# Fitting a nanobody to the helices of a DUF4180 protein

A binding site that mixes greasy and charged side chains asks two things of a binder: cover the hydrocarbon closely, and compensate any polar group that loses its water. The site here, a mostly helical surface on a DUF4180 domain-containing protein from Flammeovirga, sets leucine, valine and phenylalanine among glutamates, a lysine and an arginine.

The binder is a 112-residue nanobody, numbered sequentially rather than by an antibody scheme. Nobody measured binding: every structure and outcome comes from a prediction model.

Target sequence: MDYEIINNDDHILLTIKGEPDILVLNKALQESLSLVQTLSTPILFINGHQLNKNFKVFEKHHLISQLDEIGFSKDTNFFIMSDMSKEEKTLVETFGSNRSWKIKVFKYLDQVETIIKRTKTPVI

Starting nanobody: EVQLVESGGGLVQAGGSLRLSCVASGITIRTRIMAWYRQPPGNERDWVATIFKSVIEYADSVKGRFTVSRDNAKNTLYLQMNSLEPEDTATYYCWDDPYNIWGQGTLVTVSS

Here is the predicted structure of the unmutated complex.
């Protein structure tokens, strides 16, 4: 599995490519953390559309259970872009919410700017 | 207050079948992420299967031989194990996200 990390002033974009590899993804998340920590609103997009196949459910569960050990704060907004089914999206988001993580799954990359605006909108 | 109680284990010949049950109390299994795990003698715990609504995933070693199902009226999770092999010998546990609760487990022994 290969990956690319792009720092876009108000969010970090992690793109993952090829065959799923949980060890490489863990390393990519650790590298992304150092950049996310420089943002006033911590936002990480994970683009999975270039994967040849999806990670297994138990791999996703294991990784979400380790976000604390990696060093992410609970304030972090995780936005996952993937072709998951509706029930798989709900499953991943439930893994997150059961552990107080802000995880949302989206199908299309063209929603990024709208999502960022909604996430950064102040109450006032 | 959450309890998971596994049953249905026993001694079976290779090629045989067993059906395991996991009765839950303190939670409603219909809305939960549930899983089966197994611990072979002297080895680490291995994941077997996960169920959430219509999403079901199996470990490669059991796919096509094992089937997860549930009975919401009885609040019970099932594992149907067919074409059993000696390497399926283990203590089987059901599990609920996020409680990580272990019952006593149920021992399955598959003889050649």
């Amino acid at each position: 599995m290969d990956y690319e990390i792009i720092n876009n002033d108000d969010h970090i974009l992690l793109t993952i490519k090829g065959e799923p590899d949980i060890l490489v993804l863990n390393k990519a998340l650790q590298e992304s953390l150092s950049l996310v920590q420089t943002l006033s609103t911590p936002i990480l997009f994970i683009n999975g559309h270039q994967l040849n196949k999806n990670f297994k459910v138990f791999e996703k569960h294991h990784l979400i259970s380790q976000l604390d050990e990696i060093g992410f704060s609970k304030d972090t907004n995780f936005f996952i872009m993937s072709d998951m089914s509706k029930e798989e999206k709900t499953l991943v988001e439930t893994f997150g919410s059961n552990r107080s993580w802000k995880i949302k799954v989206f199908k299309y990359l063209d929603q990024v700017e709208t999502i960022i605006k909604r996430t950064k909108t102040p109450v006032i | 207050e959450v309890q998971l109680v596994e049953s249905g284990g026993g001694l079976v010949q290779a090629g045989g079948s067993l059906r395991l049950s996991c009765v839950a109390s303190g939670i409603t299994i219909r809305t939960r992420i549930m899983a089966w795990y197994r611990q072979p003698p002297g080895n680490e715990r291995d994941w077997v299967a996960t169920i959430f609504k219509s999403v079901i995933e199996y470990a490669d070693s059991v796919k096509g031989r094992f089937t997860v199902s549930r009975d919401n009226a009885k609040n019970t999770l099932y594992l149907q194990m067919n074409s059993l092999e000696p390497e399926d010998t283990a203590t089987y546990y059901c599990w609920d996200d996020p409680y990580n609760i272990w019952g006593q487990g149920t021992l399955v022994t598959v003889s050649s």

In each trial, a script makes substitutions in the best design so far, the incumbent, and the variant is compared with it. Substitutions always refer to the nanobody.

## CDR3 and the neighbouring loops

Trial 1 is W95N, replacing a CDR3 tryptophan that lies against the target's His61. The variant is predicted to bind far worse, and the model cannot place it with confidence. A small amide probably cannot replace the broad surface that an indole offers a histidine ring.

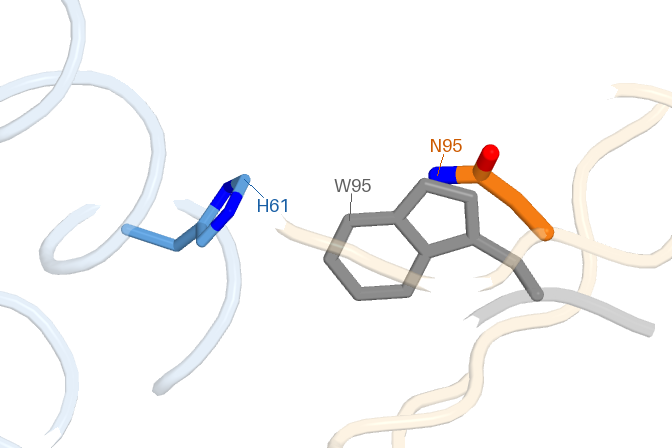
W95N beside the target's His61, with the old side chain in gray, the new one in orange and target residues in blue. Dashes in these pictures mark polar contacts in a single prediction; only those that persist from model to model count as bonds in the text.

Trial 2 combines F52M and D97P. In CDR2, Phe52 rests on the target's Thr90 and Leu91. In CDR3, Asp97 touches the target's Phe95, hydrogen-bonds to its Asn98 and forms a salt bridge with its Arg99. Predicted binding is far worse, with no reliable docking. Methionine gives up a rigid ring, while proline removes a charge and constrains the backbone; either could be responsible.

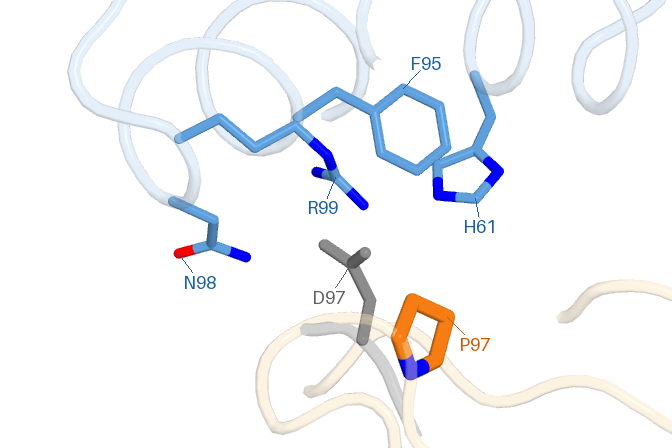
D97P, overlaid on the earlier design's pose, with the target's His61, Phe95, Asn98 and Arg99.

Trial 3 makes K53R and V55I in CDR2. Lys53 only grazes the target's Glu87 and Thr90, while Val55 sits against its Glu87, Glu88 and Leu91. This design is predicted to bind about as well as the incumbent and is not kept. Both new residues retain the old partners, as suits conservative swaps. The binder's Glu57 adds a hydrogen bond to the backbone of target Phe58, without evident benefit.

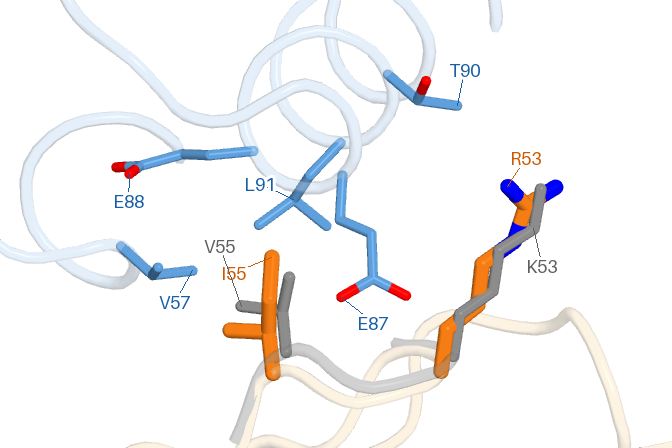
V55I and K53R near the target's Val57, Glu87, Glu88, Thr90 and Leu91.

Trial 4 pairs F52N with S54R, changing the ring over target Thr90 and Leu91 and a serine that hydrogen-bonds to target Glu87 through both backbone and side chain. The pair is predicted to bind far worse, and its placement is uncertain. Arginine could complement glutamate but may be too long here, and asparagine is a poor cover for leucine.

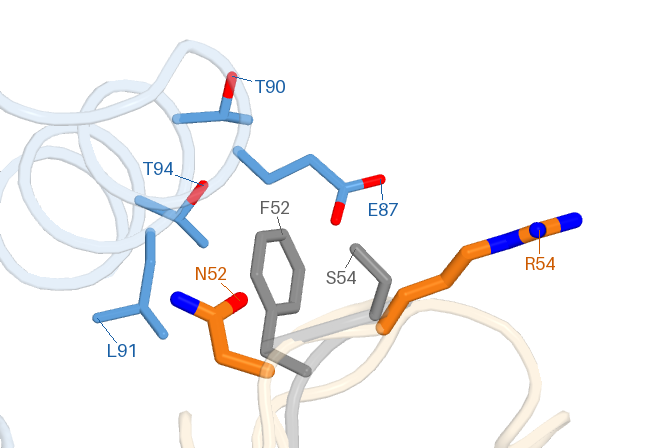
F52N and S54R, overlaid on the earlier design's pose, with the target's Glu87, Thr90, Leu91 and Thr94.

Trial 5 introduces I33R and D97S. Ile33, in CDR1, contacts the target's Thr94 and Phe95, and Asp97 pairs with its Arg99. The model predicts far worse binding and settles on no convincing complex. Putting a charge on a largely nonpolar patch and removing a salt bridge are both plausible causes.

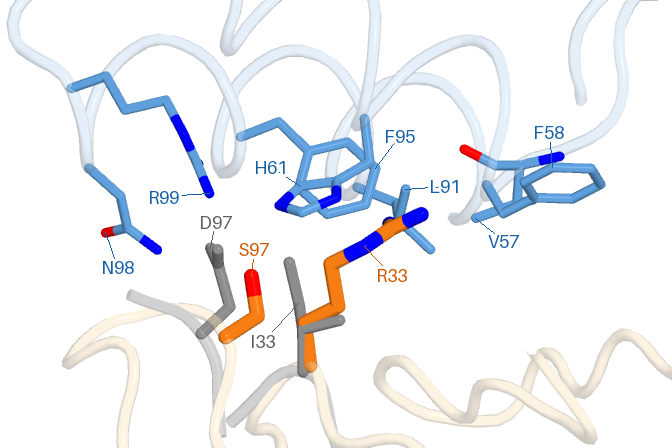
D97S and I33R, overlaid on the earlier design's pose, with target residues including Leu91, Phe95, Asn98 and Arg99.

Trial 6 combines K53R with P98K. Lys53 skims the target's Glu87 and Thr90, and the CDR3 proline leans on the target's Asn98. The variant is predicted to bind far better and becomes the incumbent, carrying both substitutions forward.

Arg53 and Lys98 keep their predecessors' partners. The binder's Glu57 gains the bond to target Phe58's backbone, and Val55 draws away from target Glu88. These shifts do not explain so large a gain, since that same bond appeared in trial 3. Removing proline may let CDR3 settle more comfortably, but neither substitution is isolated.

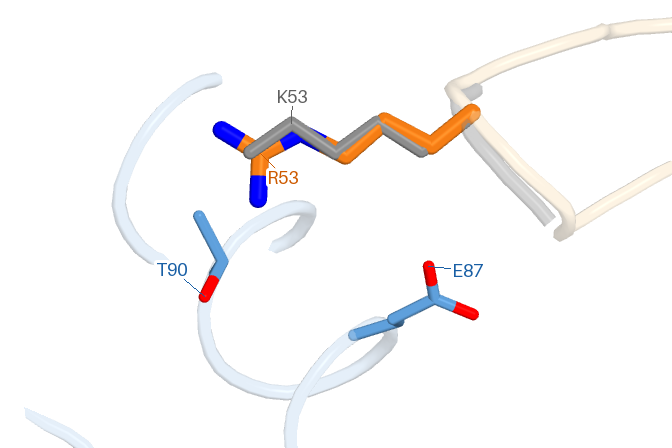
K53R beside the target's Glu87 and Thr90.

## Around the target's Leu91 and Phe95

Trial 7 tries F52I and V55I. Phe52 covers the target's Thr90 and Leu91, and Val55 now rests only on its Glu87. Binding is predicted to be far worse, with no dependable pose. Isoleucine at 55 was tolerated in trial 3, so suspicion falls on losing the flat ring at 52, though the pairing leaves that unproven.

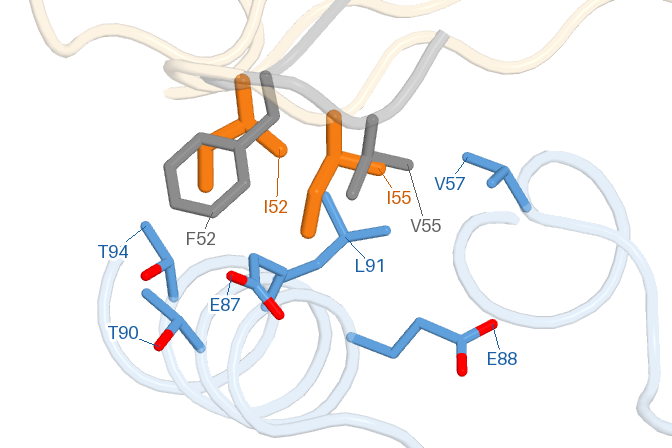
F52I and V55I with target residues including Glu87, Glu88, Thr90 and Leu91.

Trial 8 makes E57V and D97Y. The binder's Glu57, in CDR2, lies against the target's Lys56 and Val57 and hydrogen-bonds to the backbone of its Val57 and Phe58. Asp97 engages the target's Phe95, Asn98 and Arg99. The prediction is far worse binding, without a trustworthy complex. Valine's side chain cannot hydrogen-bond and tyrosine cannot form a salt bridge, so two polar anchors are probably lost together.

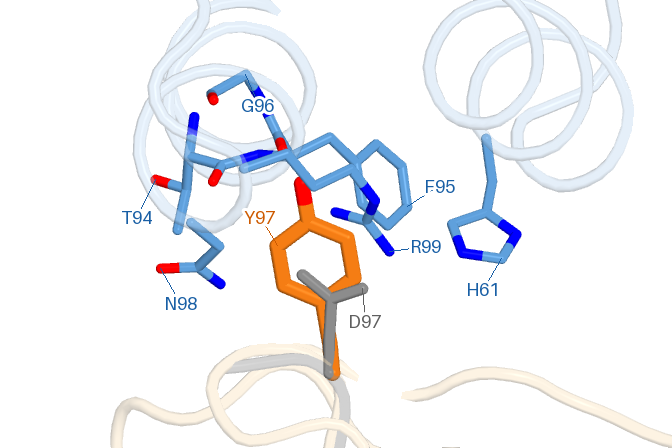
D97Y, overlaid on the earlier design's pose, with target residues including Phe95, Asn98 and Arg99.

Trial 9 is I33M alone. In the incumbent, Ile33 nestles against the target's Leu91, Thr94 and Phe95. With methionine the nanobody is predicted to bind far worse and cannot be docked confidently. Both residues are hydrophobic, which suggests that isoleucine's compact, branched shape matters too.

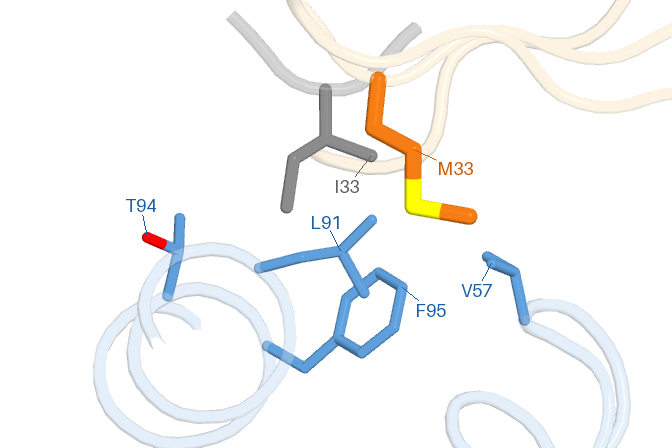
I33M among the target's Val57, Leu91, Thr94 and Phe95.

Trial 10, R53M, removes a charge at the fringe of the target's Glu87 and Thr90. Predicted binding is essentially unchanged, and Arg53 stays. Methionine just brushes Glu87. The positive charge appears dispensable, which points indirectly toward P98K as the source of the gain in trial 6.

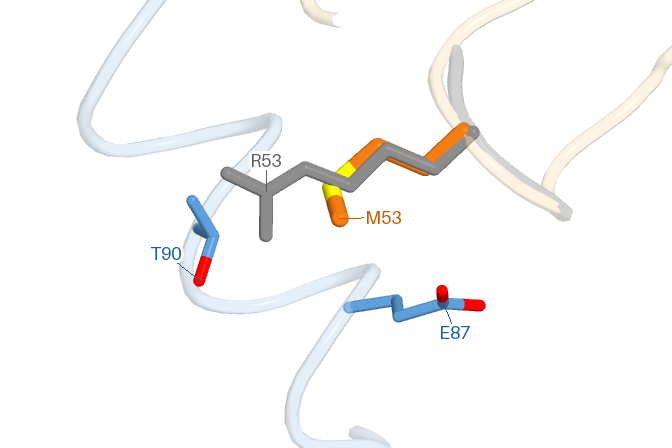
R53M next to the target's Glu87 and Thr90.

Trial 11 brings in two hydroxyl groups with F52Y and V55T, where Phe52 meets target Thr90 and Leu91 and Val55 meets target Glu87. The design is predicted to bind far worse. Yet Tyr52 keeps the ring's partners and adds Glu87, while Thr55 hydrogen-bonds to Glu87 through backbone and side chain. The contacts alone do not account for the loss; perhaps the new bonds fail to repay the cost of stripping water from polar groups.

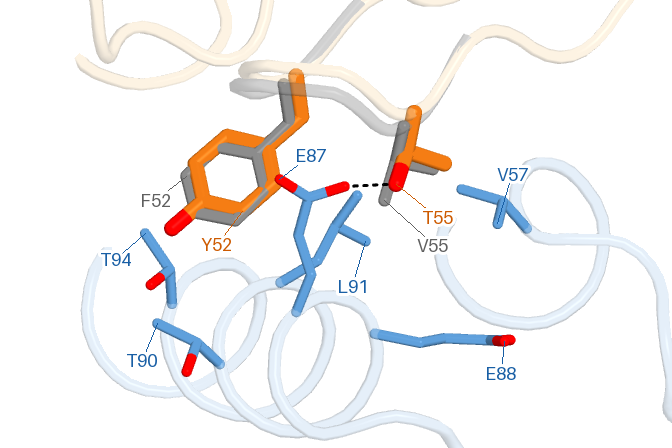
F52Y and V55T with target residues including Glu87, Thr90 and Leu91.

Trial 12 tests D97S by itself, at the aspartate that contacts the target's Phe95, Asn98 and Arg99. Far worse binding is predicted, and no clear pose emerges. Serine is small and polar but neutral, so the missing carboxylate opposite Arg99 is the likely cause.

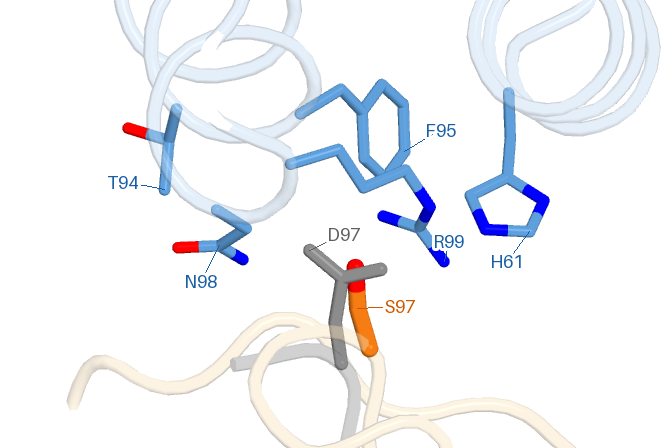
D97S with the target's His61, Thr94, Phe95, Asn98 and Arg99.

Trial 13 is F52L, a lone change to the ring on target Thr90 and Leu91. This variant is also predicted to bind far worse, with an unresolved position on the target. Hydrophobicity alone is evidently insufficient. A flat, nonpolar ring seems to fit best, consistent with the paired trials of methionine, asparagine, isoleucine and tyrosine.

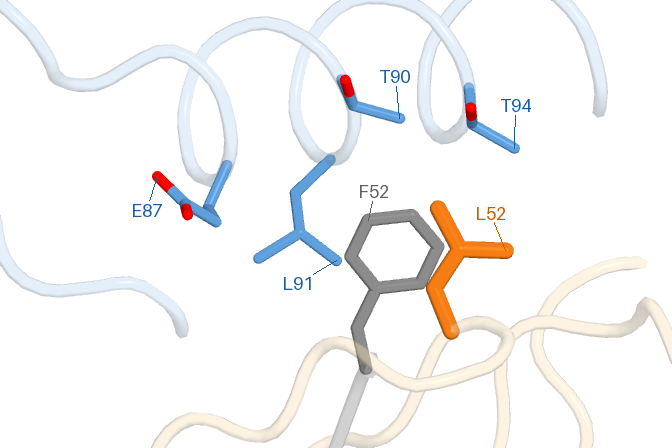
F52L near the target's Glu87, Thr90, Leu91 and Thr94.

Trial 14 makes I33N, facing the target's Leu91, Thr94 and Phe95. Predicted binding becomes far worse, and the docking is unreliable. Asparagine is near isoleucine in size, but its amide probably finds little to bond with here. Together with methionine and arginine, it suggests that this position needs both nonpolar character and the appropriate shape.

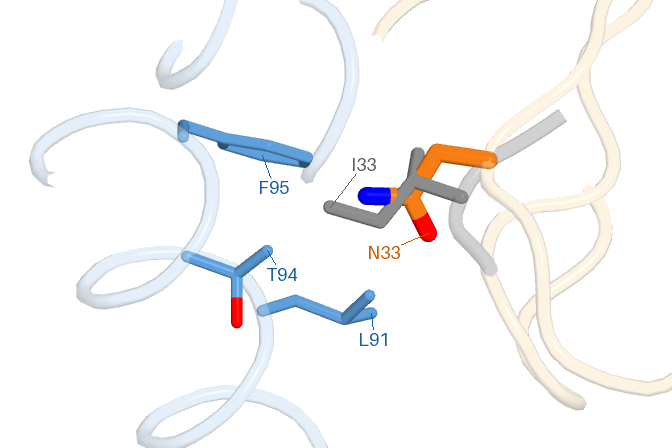
I33N facing the target's Leu91, Thr94 and Phe95.

## CDR2's flanks and the contacts near Asn98

Trial 15 combines E57K and K98R. The binder's Glu57 lies by target Lys56 and bonds to the backbone of target Val57 and Phe58, while Lys98 touches target Asn98. The combination is predicted to bind far worse. Lys57 contacts the target's Val57 and Glu88 but makes no backbone bonds, and the binder's Ser54 loses its hydrogen bond to target Glu87. Arg98 still touches Asn98. The charge reversal is the likelier cause, because lysine cannot accept hydrogen bonds from backbone amides, but it is not tested alone.

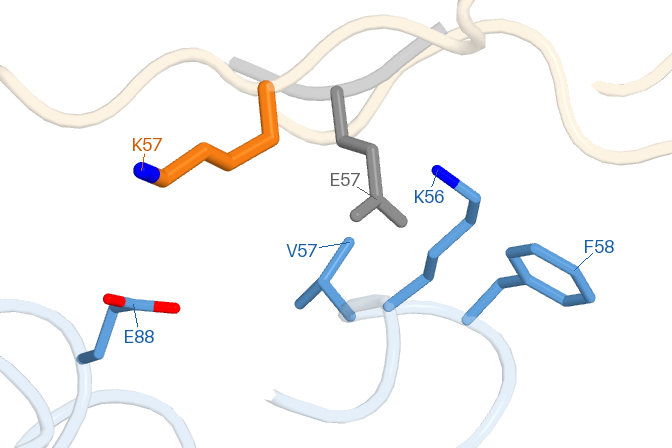
E57K with the target's Lys56, Val57, Phe58 and Glu88.

Trial 16 trims two CDR2 side chains with T50S and S54G. Thr50 is in marginal contact with target Val57, and Ser54 hydrogen-bonds to target Glu87. The trimmed nanobody is predicted to bind far worse and lacks a credible pose. Glycine removes the hydroxyl and may loosen the loop, although threonine's lost methyl could also matter.

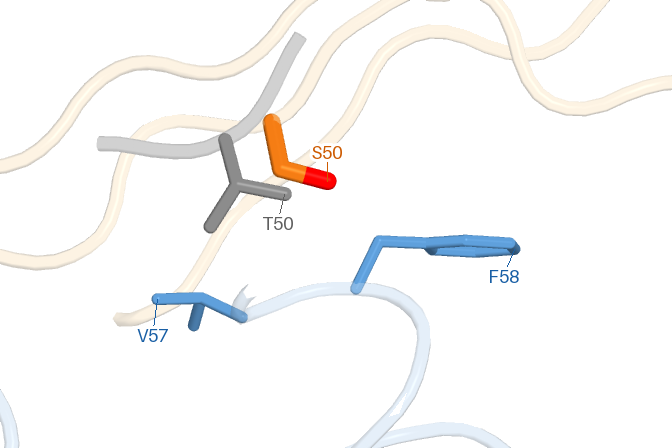
T50S beside the target's Val57 and Phe58.

Trial 17 is V55I alone, at a valine that reaches only the target's Glu87. The variant is predicted to bind better and becomes the incumbent. Ile55 spans the target's Glu87, Glu88 and Leu91, so its extra carbon apparently restores packing that valine had lost. That may explain the neutral result in trial 3, where valine already reached those residues.

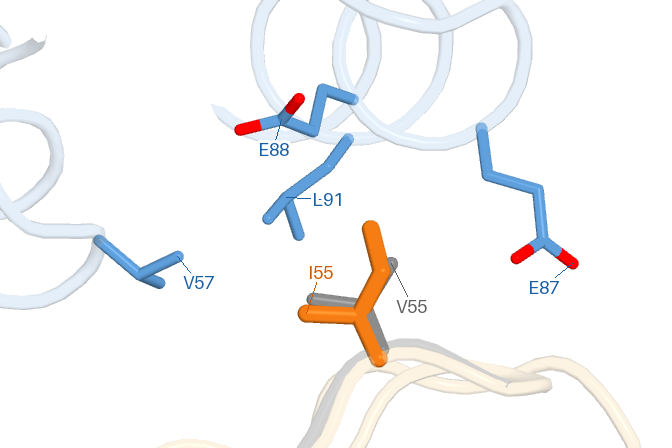
V55I with the target's Val57, Glu87, Glu88 and Leu91.

Trial 18 applies D97S to this incumbent, whose Asp97 still engages the target's Phe95, Asn98 and Arg99. It is predicted to bind far worse, so aspartate stays. Ser97 makes only a backbone hydrogen bond to Arg99. Elsewhere, the binder's Ser54 gains a backbone bond to target Glu87, and its Glu57 loses the bond to target Phe58. A neutral hydrogen bond seems a poor replacement for the salt bridge and its neighbouring contacts.

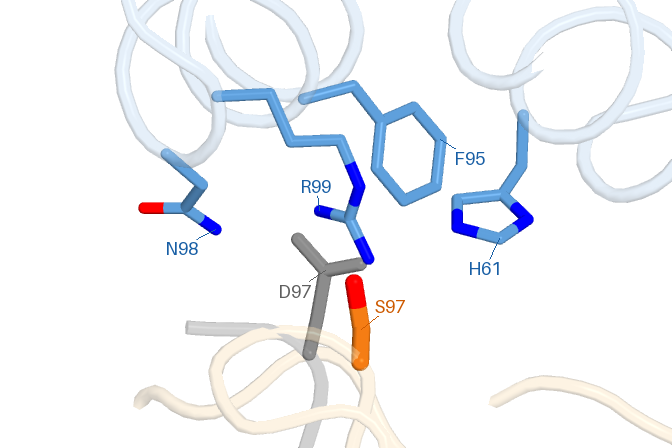
D97S alongside the target's His61, Phe95, Asn98 and Arg99.

## The whole interface

The best design comes from trial 17 and carries K53R, V55I and P98K. It is predicted to bind far better than the starting nanobody, with moderate confidence in the modelled interface.

Final nanobody: EVQLVESGGGLVQAGGSLRLSCVASGITIRTRIMAWYRQPPGNERDWVATIFRSIIEYADSVKGRFTVSRDNAKNTLYLQMNSLEPEDTATYYCWDDKYNIWGQGTLVTVSS

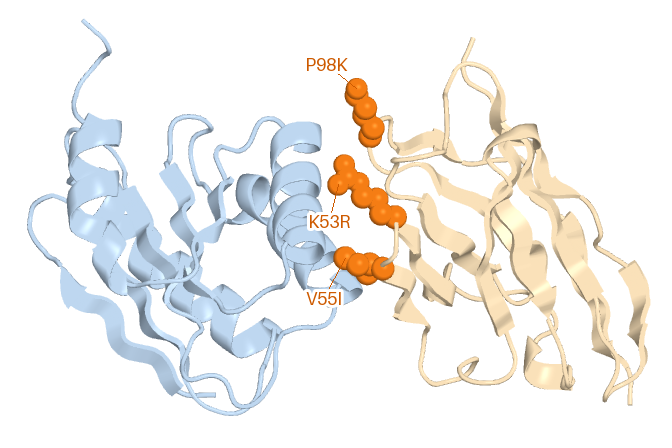
The final complex, with the target in pale blue, the binder in pale orange and side chains that differ from the start as orange spheres.

The predictions favor closely fitted nonpolar side chains around the target's Leu91 and Phe95: isoleucine at binder position 33, phenylalanine at 52 and isoleucine at 55. They also favor tryptophan at 95 against target His61. The framework's Trp47 rests on target Phe58 but is untested.

Among the polar contacts, the clearest predicted preference is for Asp97 opposite target Arg99. Paired trials also support keeping Glu57 against the backbone of target Val57 and Phe58, and Ser54 beside target Glu87. Lysine at 98 belongs to the largest predicted gain, though it is never isolated, while position 53 tolerates arginine or methionine.

What the predictions discourage is removing the binder's acidic anchors, putting polar groups on the nonpolar patch, and treating hydrophobic side chains as interchangeable at 33 and 52.